# Reshaping a minibinder for a PrcB C-terminal domain protein

The starting design was a helical minibinder of 80 residues, set against a PrcB C-terminal domain-containing protein from Flavobacteriales.

Target: MNKKHTFYFGFVLTTIIGLQACGTTNEVLDEKPSEVIVEVMDVAFKNVASGNLQGDGAEGINEGGVVINSQEEWTSLMTKMNSVNEAVKEQSIDFNNTTVLAYFDQIRGSGGYTVEFASVSQTSKSIQVQIKRTASDGNDIEIMTQPYSIVFIEKTDKTVVFINQ

Starting binder: QLARLYAENPAEVAEYQRLFSAFQRQTADAFDADVLRQLAQVNRALSRGDPGALRRFEEAGRRDPRMGEAYRAFERSLEQ

The predicted pose of the binder on its target:
Amino acid sequence: MNKKHTFYFGFVLTTIIGLQACGTTNEVLDEKPSEVIVEVMDVAFKNVASGNLQGDGAEGINEGGVVINSQEEWTSLMTKMNSVNEAVKEQSIDFNNTTVLAYFDQIRGSGGYTVEFASVSQTSKSIQVQIKRTASDGNDIEIMTQPYSIVFIEKTDKTVVFINQ
Amino acid sequence: QLARLYAENPAEVAEYQRLFSAFQRQTADAFDADVLRQLAQVNRALSRGDPGALRRFEEAGRRDPRMGEAYRAFERSLEQ
């Protein structure tokens, strides 16, 4: 789903007469500073896979986001993810038109943890990915898991920034 | 200082993480790619409840003026 939404963010950037040691400020009370409009547009994303790796870390995948723009990178990730157990069936991806984004949580001491893409958006400089993590409720079996989620978006060469929500 | 307050208040970890994530969204076009990557590292440390996350952010700011500006901008965002 490709929807364009212009989000109006009123981040107040102003020069304060009467300088302070602090950085940027929002303390100009009666002066309306120039409004900084960050055009944030939604980026459509489609879920490919999500789950938990259960190899107790033997897959060798670090916590964090991964940006995949080639078949070589995709096959390498699939090999790691499937190196202990079959976690994900490898899909054919058209990397001329598609970028794959993956996020891997830290290894957890129990089941019940999840990670998911809450939103993907773009600005003139970057793709902003919001990652939602859901914690265990405390009643799950104590097995080692590594939550993950994989989506794909329209091909991009922009820097991708993963933000935990 | 901010880094000390964060480290000494583990009950506030989730709030600091939410405030930092909001800061990142509001400043998405303010910093170059290298700074954005470092801010993502700060975000991950905060999301793990790492008590040293903001100290290391502050220390990075002492070595790199661009990271220093980001740290001061984050401090100001909390004065709201």

The binder's first two helices lay along the target's strand from Val161 to Asn164, and the loop between them reached the target's Thr123 to Lys125. Binder Arg48 formed a salt bridge with target Glu63. All structures and binding changes here were computed, and none was checked by measurement.

## 1. R72T

R72T gave a far poorer predicted binder. Arg72, in the binder's fourth helix, had no stable contact with the target, yet the threonine variant could not be placed reliably. The contacts did not explain why.

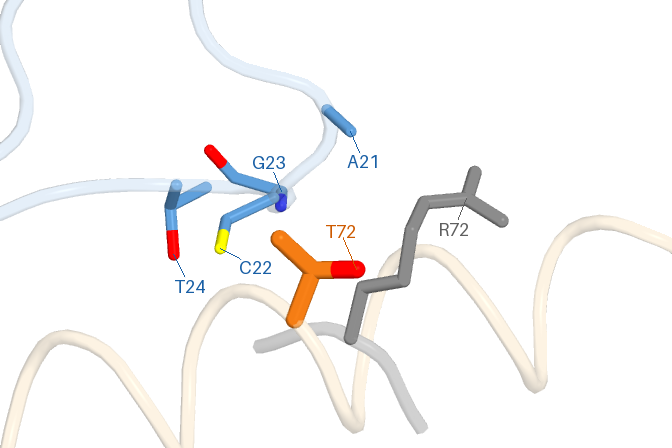
R72T overlaid on the earlier pose, with the old side chain gray, the new one orange and target Ala21 to Thr24 blue. Here and below, any dashes link polar atoms that lie close in one sampled model; only those that persist from model to model count as bonds in the text.

## 2. Q17S and R72Y

With Q17S and R72Y, predicted binding was about unchanged, and neither was kept. The pose shifted, and Ser17 lacked the hydrogen bonds that Gln17, in the first helix, had made to the backbone of target Asn164 and Gln165. Those bonds therefore seemed dispensable. Tyr72 made no lasting contact.

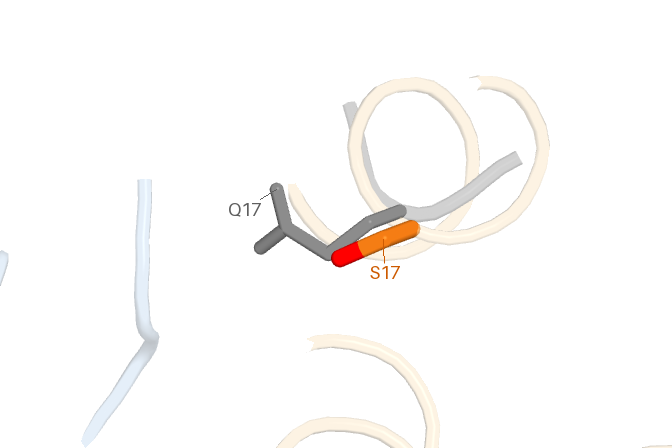
Q17S, with the old binder overlaid on the new pose and no target residue close enough to draw.

## 3. Q17N and S21Y

Q17N and S21Y made a much poorer predicted binder, with no dependable pose. Both replaced hydrogen-bond partners of the target's Asn164 backbone. Tyrosine may have been too bulky for the serine's place, though either change could have been responsible.

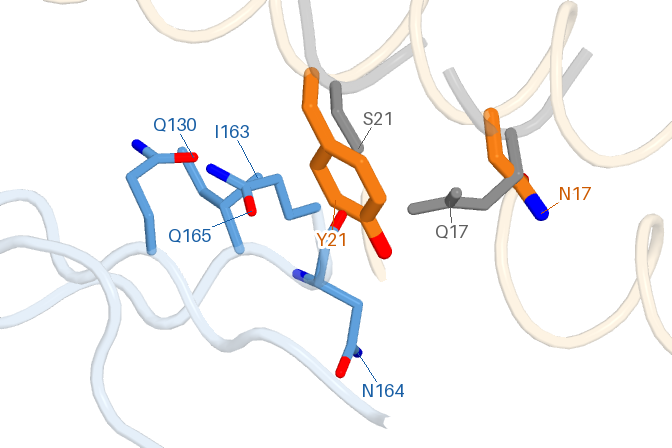
Q17N and S21Y on the earlier pose, near target Gln130 and Ile163 to Gln165.

## 4. L36F

The L36F design was a poorer predicted binder. Leu36, in the second helix, had rested against target Val161. The variant's pose was uncertain, perhaps because a rigid ring fitted there less easily.

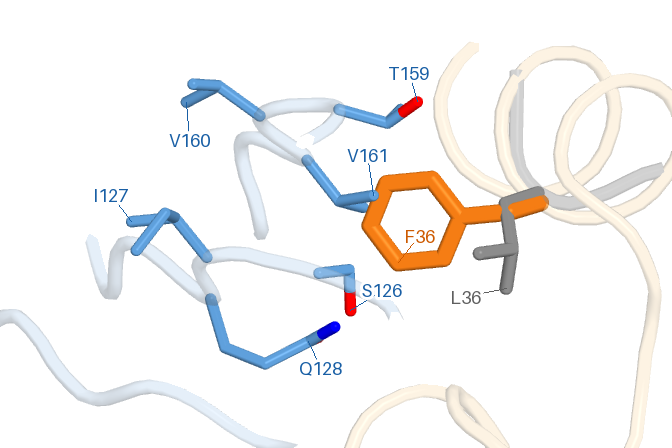
L36F on the earlier pose, near target Ser126 to Gln128 and Thr159 to Val161.

## 5. A30F and A40S

A30F and A40S produced a better predicted binder, which became the best design so far. In the binder's loop, Ala30 had only grazed target Lys125, whereas Phe30 reached Phe9 and Val36, hydrophobic partners suited to its ring. In the second helix, Ser40 turned a faint contact into a hydrogen bond with the target's Phe162 backbone.

The pose shifted, bringing binder Gln26 and Thr27 against Phe9 too, while binder Ala33 left target Thr159. Neither replacement could be credited alone.

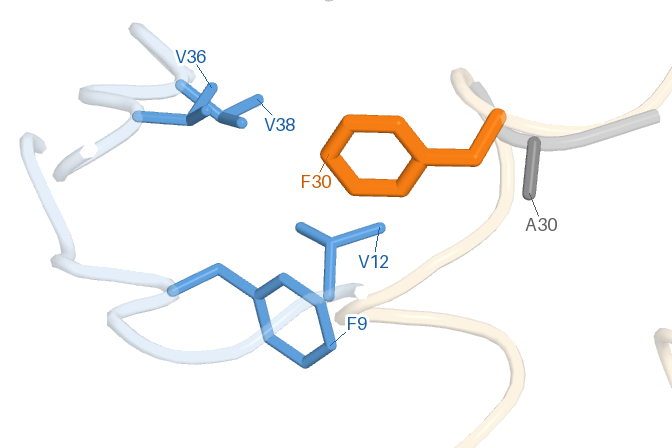
A30F beside target Phe9, Val12, Val36 and Val38.

## 6. Q17N and R44Y

Pairing Q17N with R44Y yielded a far poorer predicted binder that found no reliable pose. Arg44, in the second helix, had lain against target Glu63 and Gly64, so tyrosine removed a positive charge beside an acid. It also came with the same shortening of Gln17 as design 3, leaving the cause unresolved.

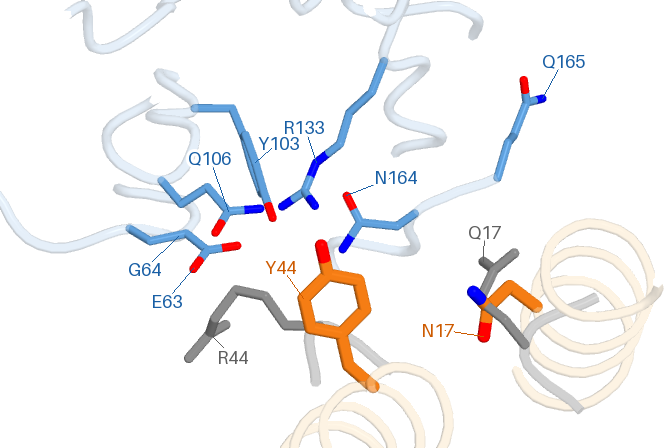
Q17N and R44Y on the earlier pose, with target residues including Glu63, Gly64, Asn164 and Gln165.

## 7. R25Q and D29F

R25Q with D29F was a much poorer predicted binder, and its placement was uncertain. Arg25, in the first helix, had leaned on target Gln130. Loop residue Asp29 had hydrogen-bonded to target Thr123 and Ser126, which a phenylalanine side chain cannot do, so the loop may have lost an anchor.

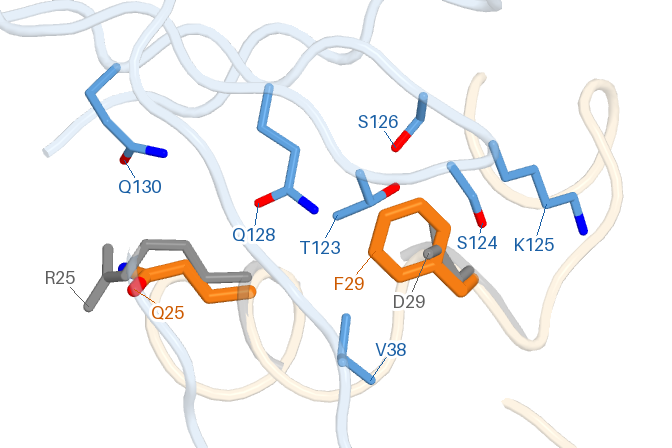
R25Q and D29F on the earlier pose, near target Thr123 to Ser126, Gln128 and Gln130.

## 8. Q26W and D32L

The design carrying Q26W and D32L was a far poorer predicted binder. Binder Gln26 had touched target Phe9, while Asp32 in the loop had no persistent partner. With no trustworthy pose, crowding by tryptophan and a disturbed loop both remained possible.

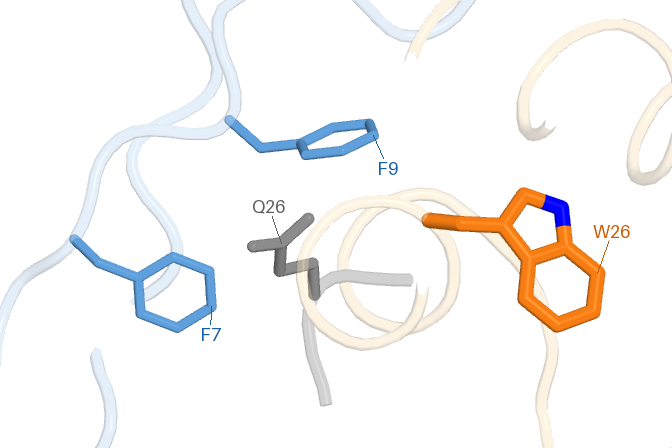
Q26W on the earlier pose, beside target Phe7 and Phe9.

## 9. Q17L

Q17L gave a better predicted binder and was carried forward. Leucine traded glutamine's backbone hydrogen bonds for packing against target Gln165, suggesting that nonpolar contact served this spot well. The pose moved, and the gain came despite binder Ser40 losing its bond to Phe162.

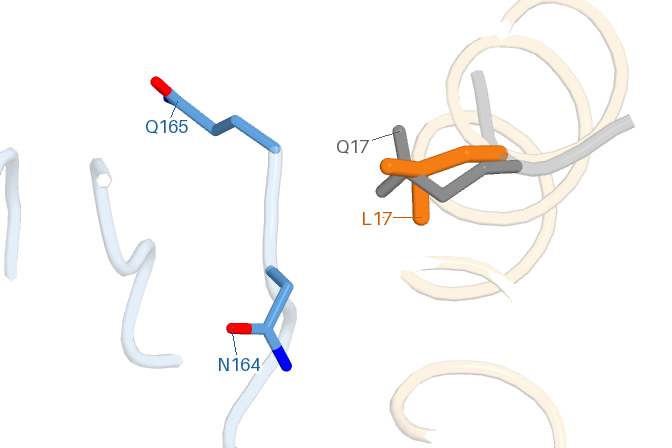
Q17L beside target Asn164 and Gln165.

## 10. R25Y and R48I

R25Y and R48I together made a far poorer predicted binder. Tyr25 gave up arginine's hydrogen bond to target Gln130 and met Phe7, Val40 and Gln128 instead. Ile48 only brushed Glu63 and could not form the salt bridge, a plausible cost. Binder Ser47 also lost its bond to target Arg133.

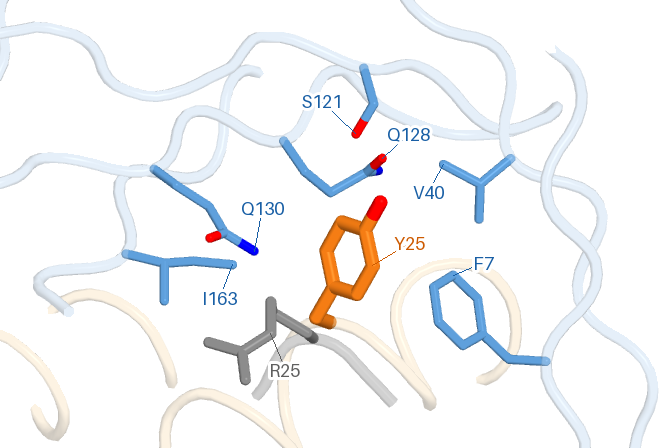
R25Y among target residues including Phe7, Val40, Gln128 and Gln130.

## 11. A28M and D29R

A much poorer predicted binder came from A28M and D29R. Met28 gained fuller contact than alanine, against target Val40 and Gln128. Arg29, however, abandoned aspartate's hydrogen bonds to Thr123 and Lys125 for Val38 and Val40, unlikely partners for a charge. The pose shifted, and the loss of binder Ser21's bond to Asn164 suggested that the disruption spread beyond the loop.

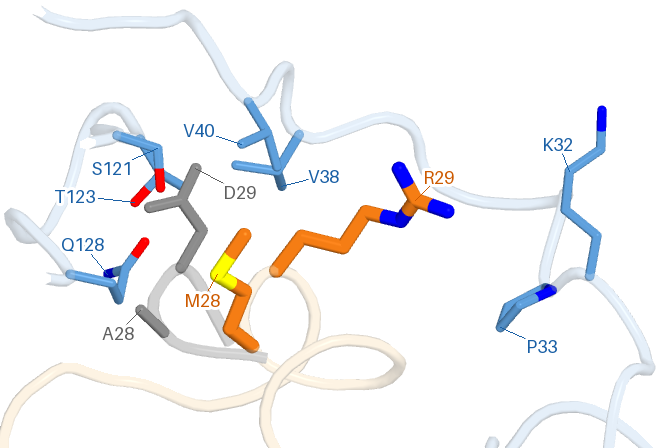
A28M and D29R near target Val38, Val40, Thr123 and Gln128.

## 12. Q24F and R25N

With Q24F and R25N, the design was a poorer predicted binder. In a shifted pose, Phe24 added target Val161 to glutamine's contact with Ile163, and Asn25 kept a hydrogen bond to Gln130 while touching Ile163. These contacts offered no clear reason for the decline.

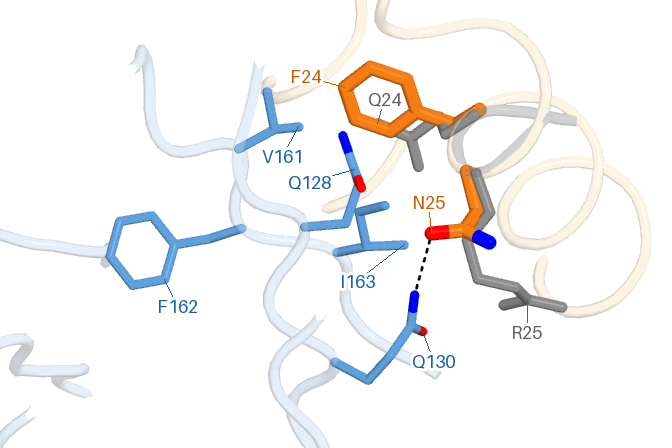
Q24F and R25N near target Gln128, Gln130 and Val161 to Ile163, with the old binder overlaid on the new pose.

## 13. L17A and F30Y

L17A plus F30Y was a far poorer predicted binder. The pose changed, and Ala17 lost leucine's contact with target Gln165. Tyr30 retained Val36 but not Phe9 or Val38, possibly because its hydroxyl suited that hydrophobic patch badly. Either loss could have mattered.

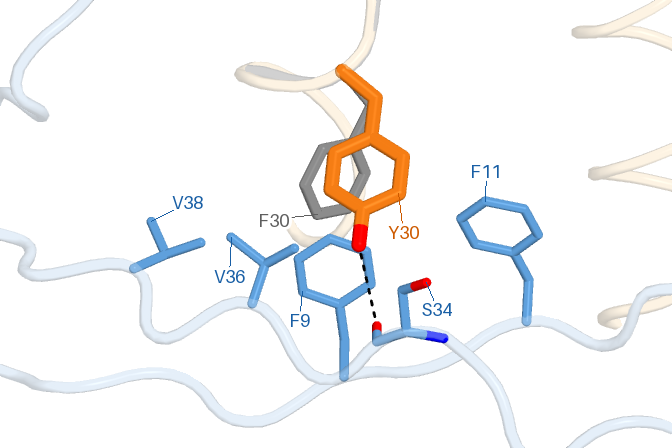
F30Y near target Phe9, Phe11, Ser34, Val36 and Val38.

## 14. F30K and R44L

F30K and R44L resulted in a poorer predicted binder. As the pose shifted, Lys30 left the hydrophobic patch and merely skimmed target Lys125, and binder Thr27 lost Phe9. Leu44 still touched Glu63, though without arginine's complementary charge. Losing the ring was a plausible cause, but was not tested alone.

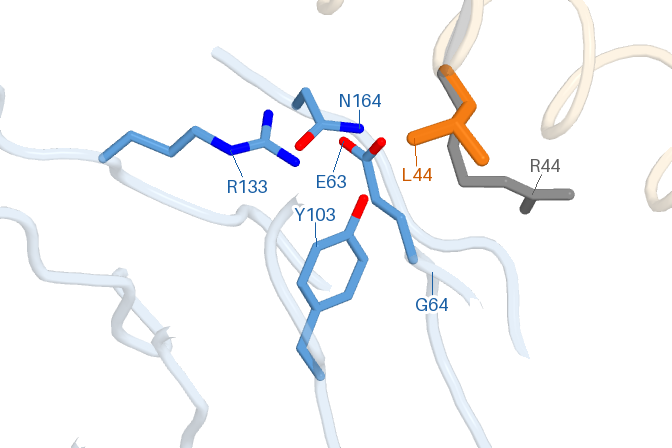
R44L near target Glu63, Gly64 and Tyr103, with the old binder overlaid on the new pose.

## 15. R25L and R66K

R25L and R66K gave a better predicted binder, and both were kept. Leu25 lost arginine's hydrogen bond but nestled against target Gln128, Gln130 and Ile163, where a compact nonpolar side chain could cover both the isoleucine and the glutamines' carbon atoms. Position 66, in the fourth helix, had no stable target contact before or after. That pointed to Leu25 without isolating it.

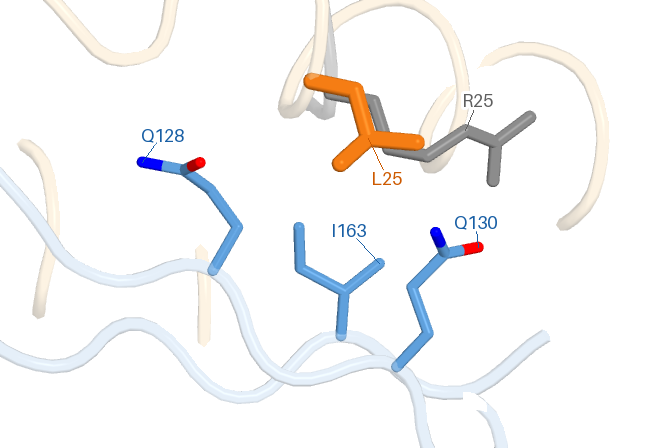
R25L beside target Gln128, Gln130 and Ile163.

## What this target wants

The best design overall carried Q17L, R25L, A30F, A40S and R66K. It was a far better predicted binder than the start, with a confidently modelled interface.

Final binder: QLARLYAENPAEVAEYLRLFSAFQLQTADFFDADVLRQLSQVNRALSRGDPGALRRFEEAGRRDPKMGEAYRAFERSLEQ

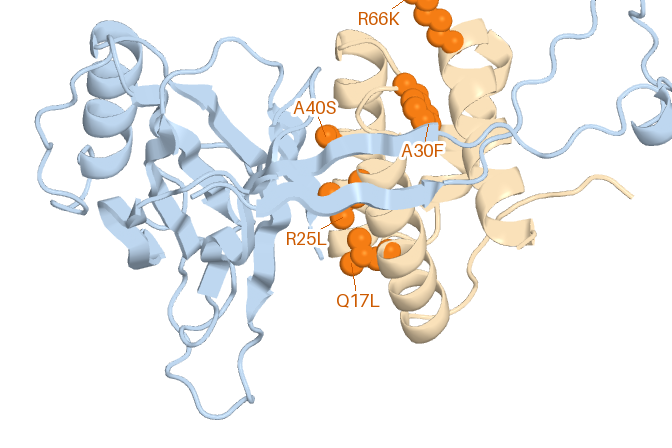
The final complex, with the target pale blue, the binder pale orange and side chains changed from the start as orange spheres.

The predictions favored nonpolar side chains at three binder positions: leucine at 17 against target Gln165, leucine at 25 against Gln128, Gln130 and Ile163, and phenylalanine at 30 against Phe9, Phe11, Val36 and Val38. Only the gain from Leu17 was isolated.

They also favored keeping the binder's polar anchors: Ser21 and Asn43 bonded to target Asn164, Asp29 to the Thr123 to Lys125 loop, Ser47 to Arg133, and Arg48 paired with Glu63. Binder Gln24 and Leu36 completed the packing along Ile163 and Val161.

The models argued against phenylalanine at 36 and threonine at 72. More tentatively, since these came in pairs, they disfavored aromatic rings at 21, 24, 25 and 26, polar groups at 30, and replacing Asp29, Arg44 or Arg48.